Changing a minibinder against an SCP2 domain, step by step

The surface this binder covered was a pair of short helices and the loop between them, a mix of hydrophobic and charged side chains on an SCP2 domain-containing protein from a Gammaproteobacteria bacterium. All structures and outcomes here are model predictions, untested at the bench.

Target sequence: MDGKQVNKMADQRQAGTSYQLAQEIFVQGLAGDPANREFMGRHNRTIQFEIEGEPPFIVEVRDGRVAMREGVLADPDLGVKANPDVFRQVFRGLMSPGEAWMDDKWWVGGAFSDYVGTSWMMRLIKAGIRSRMQQIW

Starting binder, 83 residues: LLHLIDFDNPKKRRQYEKLLRKLRNIIEKNPEFVDDPVFREELTDLMKEMLAYIIGIPSEKAEELDYEEAQEVIDELIEEAKQ

The two are predicted to dock like this:
């Protein structure tokens, strides 16, 4: 299987991929709205996303800025594990991050102090969705 | 805070009991942080966020929930974990 065939499969999954949606919410929405900068700056954290059947990716929030990349960190500050349907519902605003956590539809945790930054991360996701909706509406 | 939960509703009661179990599990997995005020504050904020869901108010109105009452519940869970 050459790289062109792999790229076609990745292109077909690119519409609605969890990475693309996270990029839309964190980079375009959250980081694209200056109103979020103070709140984003309250912590410097890496968040490891592991979405079933999709390449894992990392969101780094540092000094009020966001960077994303595919890959796995050895020691992320926070982690999220979900299937793609739950991830999509959360990141499209159909289900809050807290609801998903309460109903065991996704896992949220961390390495250091395990849960410091969990509510901050949930609020970042909600803020990113709000800012993005204001941009495209 | 707790008076806003309809405990006569079996679904609401089960949701609250589940929340407490999840918070206990977090405390049990992090014994080195039970005296850390930042950890305690995070648990309290998380509890308020989840109580807004259980009560059925919009998430953005979770800040209206009594922080001190939620913190008292967290303190009780932490004290349970120390015995």
């Amino acid at each position: 299987m050459d790289g062109k065939q792999v790229n076609k499969m990745a292109d077909q999954r690119q519409a609605g991929t969890s990475y693309q949606l996270a990029q839309e919410i964190f980079v375009q929405g959250l980081a694209g709205d200056p109103a979020n900068r103070e709140f984003m700056g309250r912590h410097n954290r890496t968040i490891q996303f592991e979405i079933e059947g999709e390449p894992p990716f990392i969101v780094e929030v540092r000094d009020g800025r966001v960077a994303m990349r595919e890959g796995v960190l050895a020691d992320p500050d926070l982690g999220v594990k979900a299937n793609p349907d739950v991830f999509r519902q959360v990141f499209r605003g159909l289900m809050s991050p807290g609801e998903a956590w309460m109903d065991d539809k996704w896992w949220v945790g961390g390495a250091f102090s395990d849960y410091v930054g969990t509510s901050w991360m949930m609020r970042l996701i909600k803020a990113g969705i709000r800012s993005r909706m204001q941009q495209i509406w | 805070l707790l008076h806003l939960i309809d405990f006569d509703n079996p679904k609401k009661r089960r949701q609250y009991e589940k929340l407490l179990r999840k918070l206990r599990n977090i405390i049990e997995k992090n014994p080195e942080f039970v005296d850390d005020p930042v950890f305690r504050e995070e648990l309290t904020d998380l509890m308020k966020e989840m109580l807004a869901y259980i009560i059925g108010i919009p998430s953005e109105k979770a800040e209206e929930l009594d922080y001190e009452e939620a913190q008292e519940v967290i303190d009780e869970l932490i004290e349970e974990a120390k015995q």

The binder made contact mainly through its first two helices. Each variant was compared with the parent sequence, meaning the best design up to that point.

Step 1. Leu19Arg/Asn30Gly was predicted to weaken affinity sharply. Leu19, in helix 1, had rested against target Met102, while loop residue Asn30 only grazed the target. The variant had no reliable placement. A charge probably suited that hydrophobic contact poorly, though the glycine may have contributed.

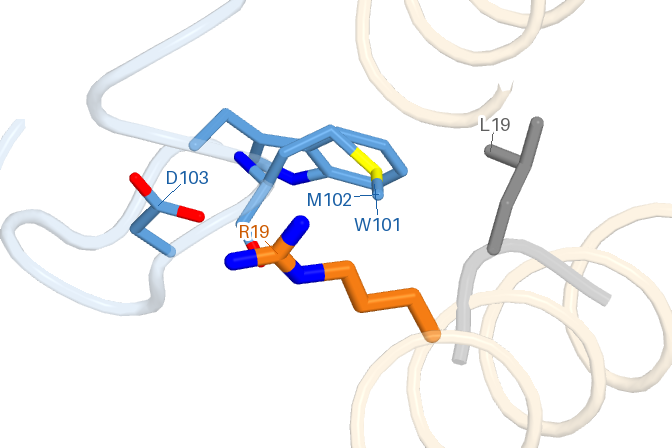
Leu19Arg, overlaid on the parent's pose near target Trp101, Met102 and Asp103, with the old side chain gray, the new one orange and target residues blue. In every panel, a dashed line is a polar contact in that particular model; some don't hold up in repeat predictions, and the text doesn't count them.

Step 2. With Glu49Thr, predicted binding held steady. This helix 2 position gave up a salt bridge to target Lys126 and merely brushed target Ser119 and Met122, suggesting that the charge pair was dispensable.

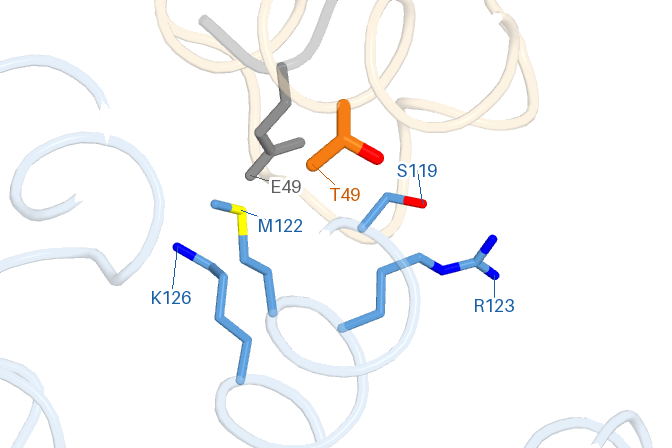
Glu49Thr with target Ser119, Met122, Arg123 and Lys126.

Step 3. With Lys29Arg/Met50Thr, the modelled complex seemed much more loosely bound. Lys29, in helix 1, had hardly reached target Asp114, but Met50, in helix 2, had lain against target Gly98, Trp101 and Met102. No dependable pose emerged. Polar, beta-branched threonine may have fitted that patch badly, but it was not tried alone.

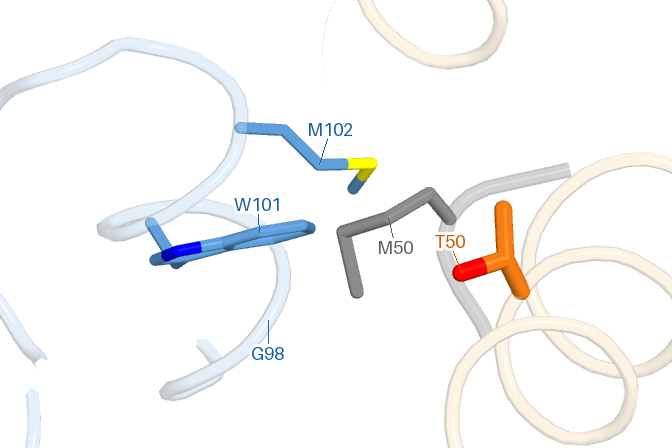
Met50Thr with target Gly98, Trp101 and Met102.

Step 4. In this binder, Glu42Ala/Glu60Arg reduced predicted binding. Glu42, in helix 2, had run along target Tyr115 through Ser119, hydrogen bonding to the Thr118 and Ser119 backbone and the Ser119 hydroxyl. Glu60, in helix 3, only skimmed target Arg130. The variant's pose was uncertain, but losing those hydrogen bonds seemed the likelier cause.

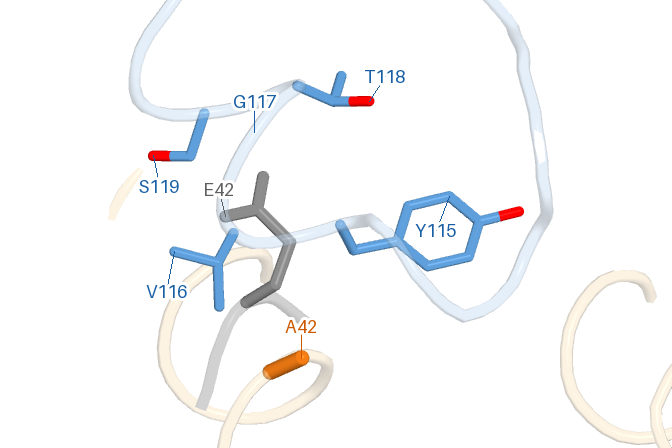
Glu42Ala with target Tyr115 through Ser119.

Step 5. Glu49Ile made essentially no difference to predicted engagement of the target. Isoleucine traded the salt bridge with target Lys126 for packing against target Ser119 and Arg123, so this position apparently tolerated a hydrophobe too.

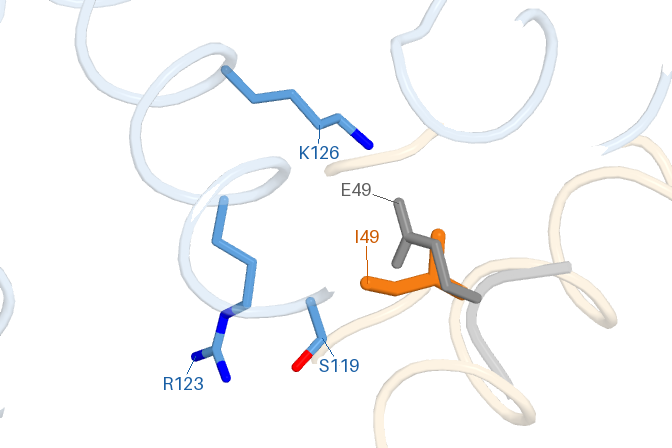
Glu49Ile with target Ser119, Arg123 and Lys126.

Step 6. The Glu42Leu variant lost predicted affinity and could not be placed with confidence. Leucine offers similar bulk, but its side chain cannot accept hydrogen bonds. This single change suggested that the target backbone around Thr118 and Ser119 needed a polar partner.

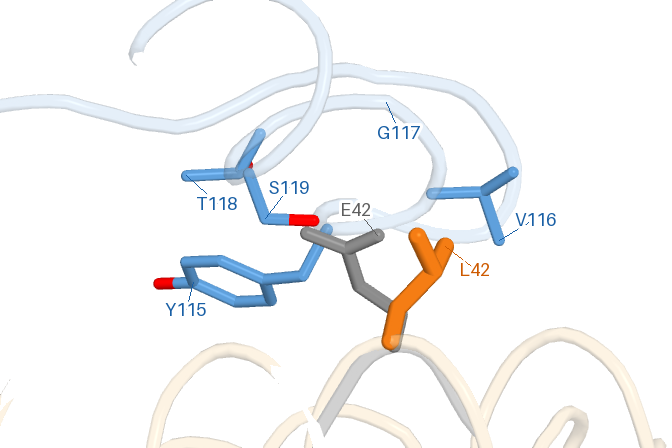
Glu42Leu, overlaid on the parent's pose, with target Tyr115 through Ser119.

Step 7. Val38Thr/Glu63Asp improved predicted affinity and became the parent sequence. Position 38, in helix 2, lost its packing on target Val116, while Asp63, in helix 3, came just within reach of target Arg123. Neither explained the gain well. Elsewhere, binder Glu42 exchanged some backbone hydrogen bonds for a salt bridge with target Arg45, and binder Leu46 reached target Thr118, which may have helped.

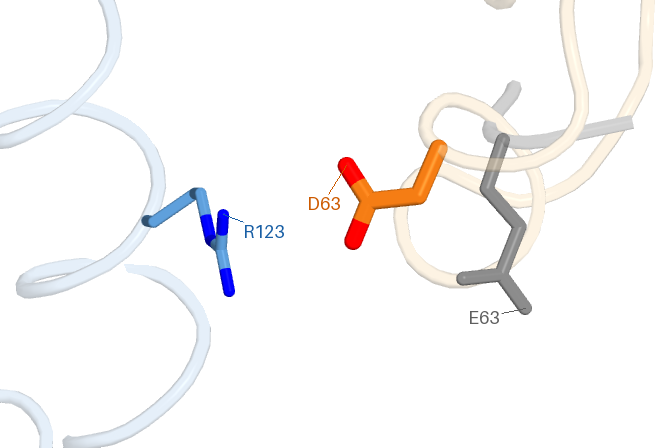
Glu63Asp with target Arg123.

Step 8. With Met50Gly, predicted binding improved greatly, and the change was carried forward. Methionine had contacted target Gly98, Trp101, Met102 and Met122, whereas glycine only brushed Trp101 and Met102. Meanwhile, binder Tyr53 gained a hydrogen bond to target Asp103, and the Glu42 backbone gained one to target Ser119. Removing the bulk plausibly let helix 2 seat better, despite glycine's low helix propensity.

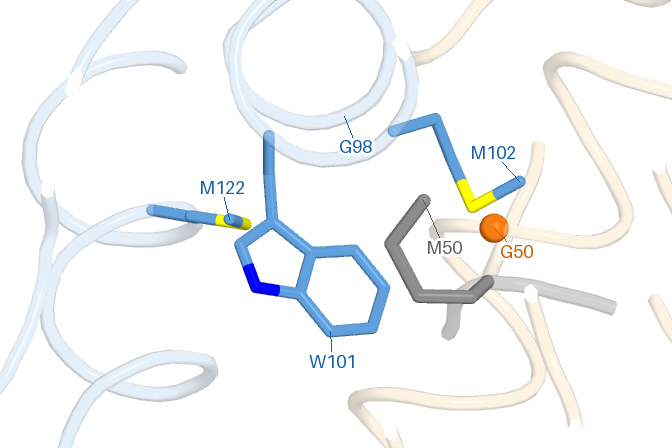
Met50Gly with target Gly98, Trp101, Met102 and Met122.

Step 9. With Tyr53Phe/Ala62Phe, the modelled complex seemed more loosely bound. Phe53, in helix 2, kept the packing on target Glu99, Met102 and Asp103 but lacked the hydroxyl that had bonded to Asp103. Phe62 made no lasting contact, and nearby binder Ser59 lost its backbone hydrogen bond to target Lys126. Either change could have been responsible.

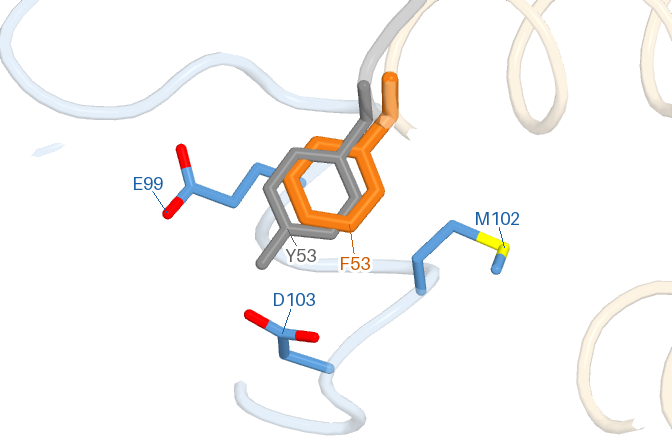
Tyr53Phe with target Glu99, Met102 and Asp103.

Step 10. Glu42His/Glu49Leu greatly reduced predicted binding. His42 hydrogen bonded to target Ser119 and the Val116 backbone but lost the salt bridge with target Arg45. Leu49 lost the bridge to target Lys126 and most of its packing. Since position 49 had tolerated earlier changes, histidine was the stronger suspect, hinting that polarity alone was insufficient at 42.

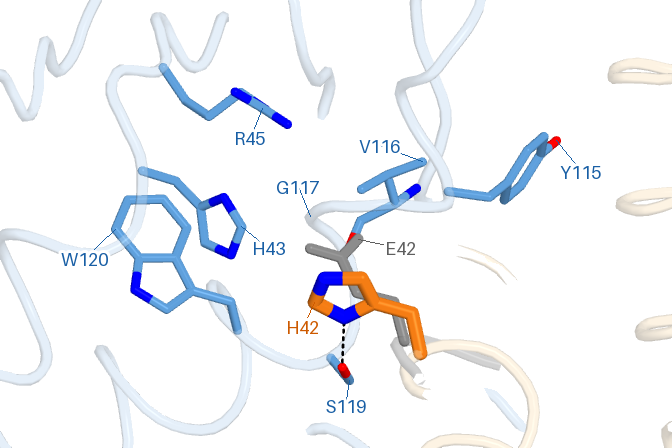
Glu42His with target His43, Arg45, Val116, Gly117 and Ser119.

Step 11. Leu19Ile/Lys22Asp brought a large loss in predicted engagement. Ile19 kept target Met102 but no longer reached Trp101. Lys22, also in helix 1, had packed on both, hydrogen bonded to the Trp101 backbone and formed a salt bridge with target Asp104. Asp22 managed only hydrogen bonding to Trp101, and its negative charge was probably unwelcome near Asp104.

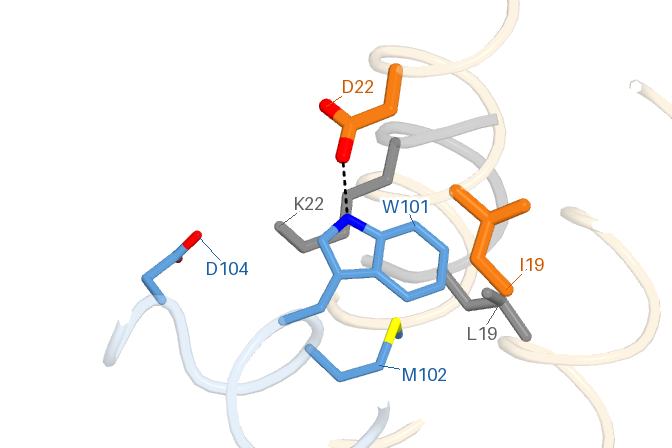
Lys22Asp and Leu19Ile with target Trp101, Met102 and Asp104.

Step 12. The Phe33Leu/Ile54Gln variant kept about the same predicted affinity and was not adopted. Loop residue Phe33 had no persistent contact in this parent, and leucine just grazed target Val116. Gln54, in helix 2, gave up isoleucine's packing on target Met102. Both positions looked peripheral.

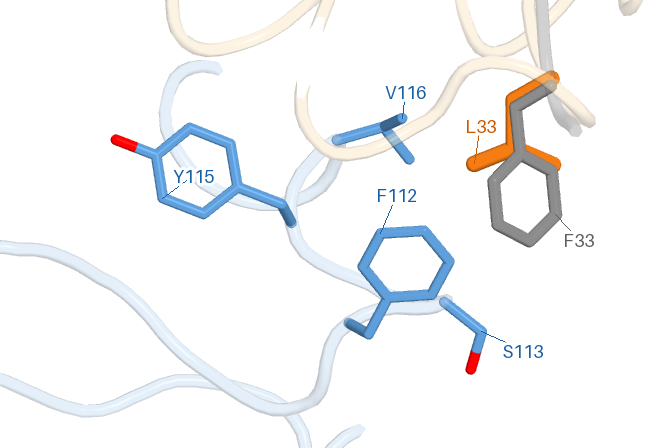
Phe33Leu with target Phe112, Ser113, Tyr115 and Val116.

Step 13. Met47Phe/Gly50Ala improved predicted affinity and became the parent sequence. Ala50 packed against target Trp101 and Met102, which glycine had only brushed, while position 47 made no stable contact with either side chain. A methyl group may have filled the space and steadied helix 2 without crowding, although an indirect effect of Phe47 could not be excluded.

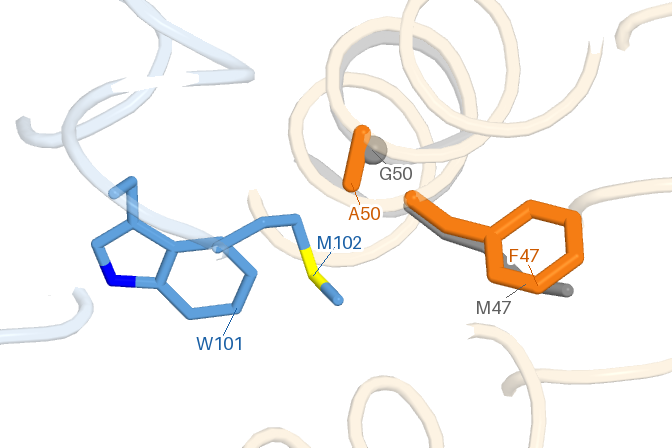
Gly50Ala and Met47Phe with target Trp101 and Met102.

Step 14. With Leu19Thr/Tyr53His, predicted binding deteriorated sharply. Thr19 scarcely reached target Trp101 and Met102, where leucine had packed. His53 kept target Glu99 and Met102 but lost Gly98 and Asp103, including the hydrogen bond. Both smaller side chains thinned the contact around the same target helix, so either or both may have mattered.

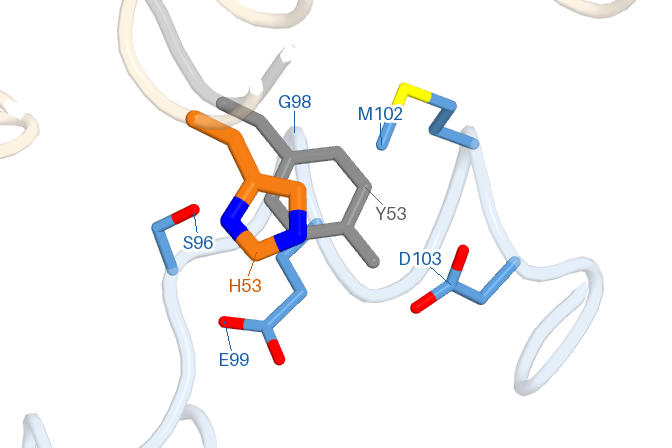
Tyr53His with target Gly98, Glu99, Met102 and Asp103.

Step 15. With Phe39Val/Glu42Asp, the modelled complex seemed about as tightly bound, and the parent stayed. Position 39, in helix 2, shifted its packing from target Tyr115 to Val116. Asp42 lost the bridge to target Arg45 but hydrogen bonded to the target backbone from Gly117 through Ser119 and to the Ser119 hydroxyl. A carboxylate thus appeared to matter more than that particular salt bridge.

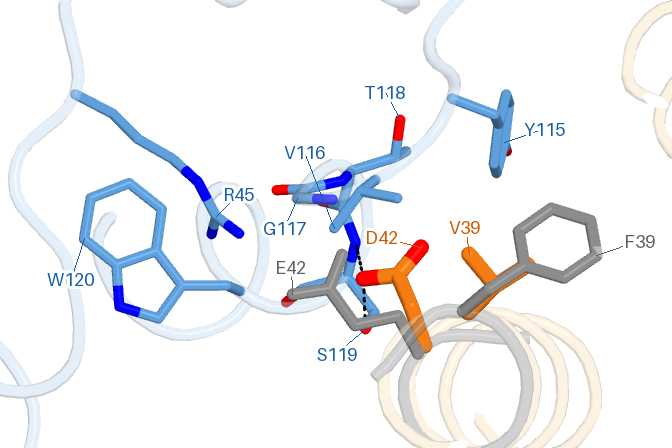
Glu42Asp and Phe39Val with target Arg45 and Tyr115 through Ser119.

Step 16. Lys18His/Lys22Ile greatly reduced predicted binding. Both helix 1 lysines had formed salt bridges with target Asp104. His18 retained its contacts with target Met102 but offered Asp104 only a hydrogen bond, and Ile22 kept just the packing on target Trp101. Losing positive charge here was the likely cause, though the two changes could not be separated.

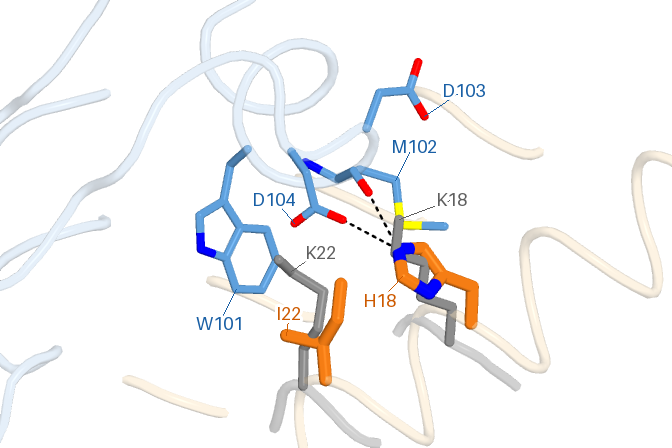
Lys22Ile and Lys18His with target Trp101, Met102 and Asp104.

The best design came from step 13 and carried Val38Thr/Met47Phe/Met50Ala/Glu63Asp. Its interface was confidently modelled, and it was predicted to bind far better than the starting design.

Final binder: LLHLIDFDNPKKRRQYEKLLRKLRNIIEKNPEFVDDPTFREELTDLFKEALAYIIGIPSEKADELDYEEAQEVIDELIEEAKQ

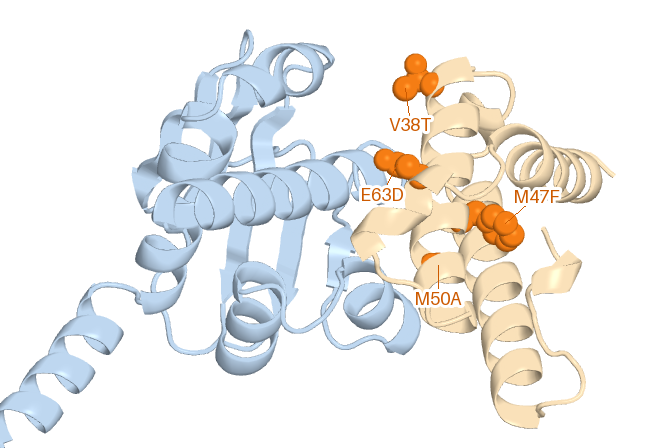
The final complex, with the target pale blue, the binder pale orange and side chains that differ from the start as orange spheres.

For this target, the predictions favored covering Trp101 and Met102 with binder Leu19, Leu46 and Tyr53, around a very small residue, alanine or glycine, at position 50. Leu46 was never varied. They also favored polar anchors around that patch: Lys18 and Lys22 facing target Asp104, the Tyr53 hydroxyl facing target Asp103, and glutamate or aspartate at 42 against target Gly117 through Ser119. Binder positions 33, 39, 49 and 54 looked more forgiving.

The predictions argued against methionine or threonine at 50, a non-acidic residue at 42, replacing Leu19 or Tyr53, and removing the positive charge facing target Asp104. Only the penalties for Met50 and Leu42 rested on single changes, so the rest were inferences from paired ones.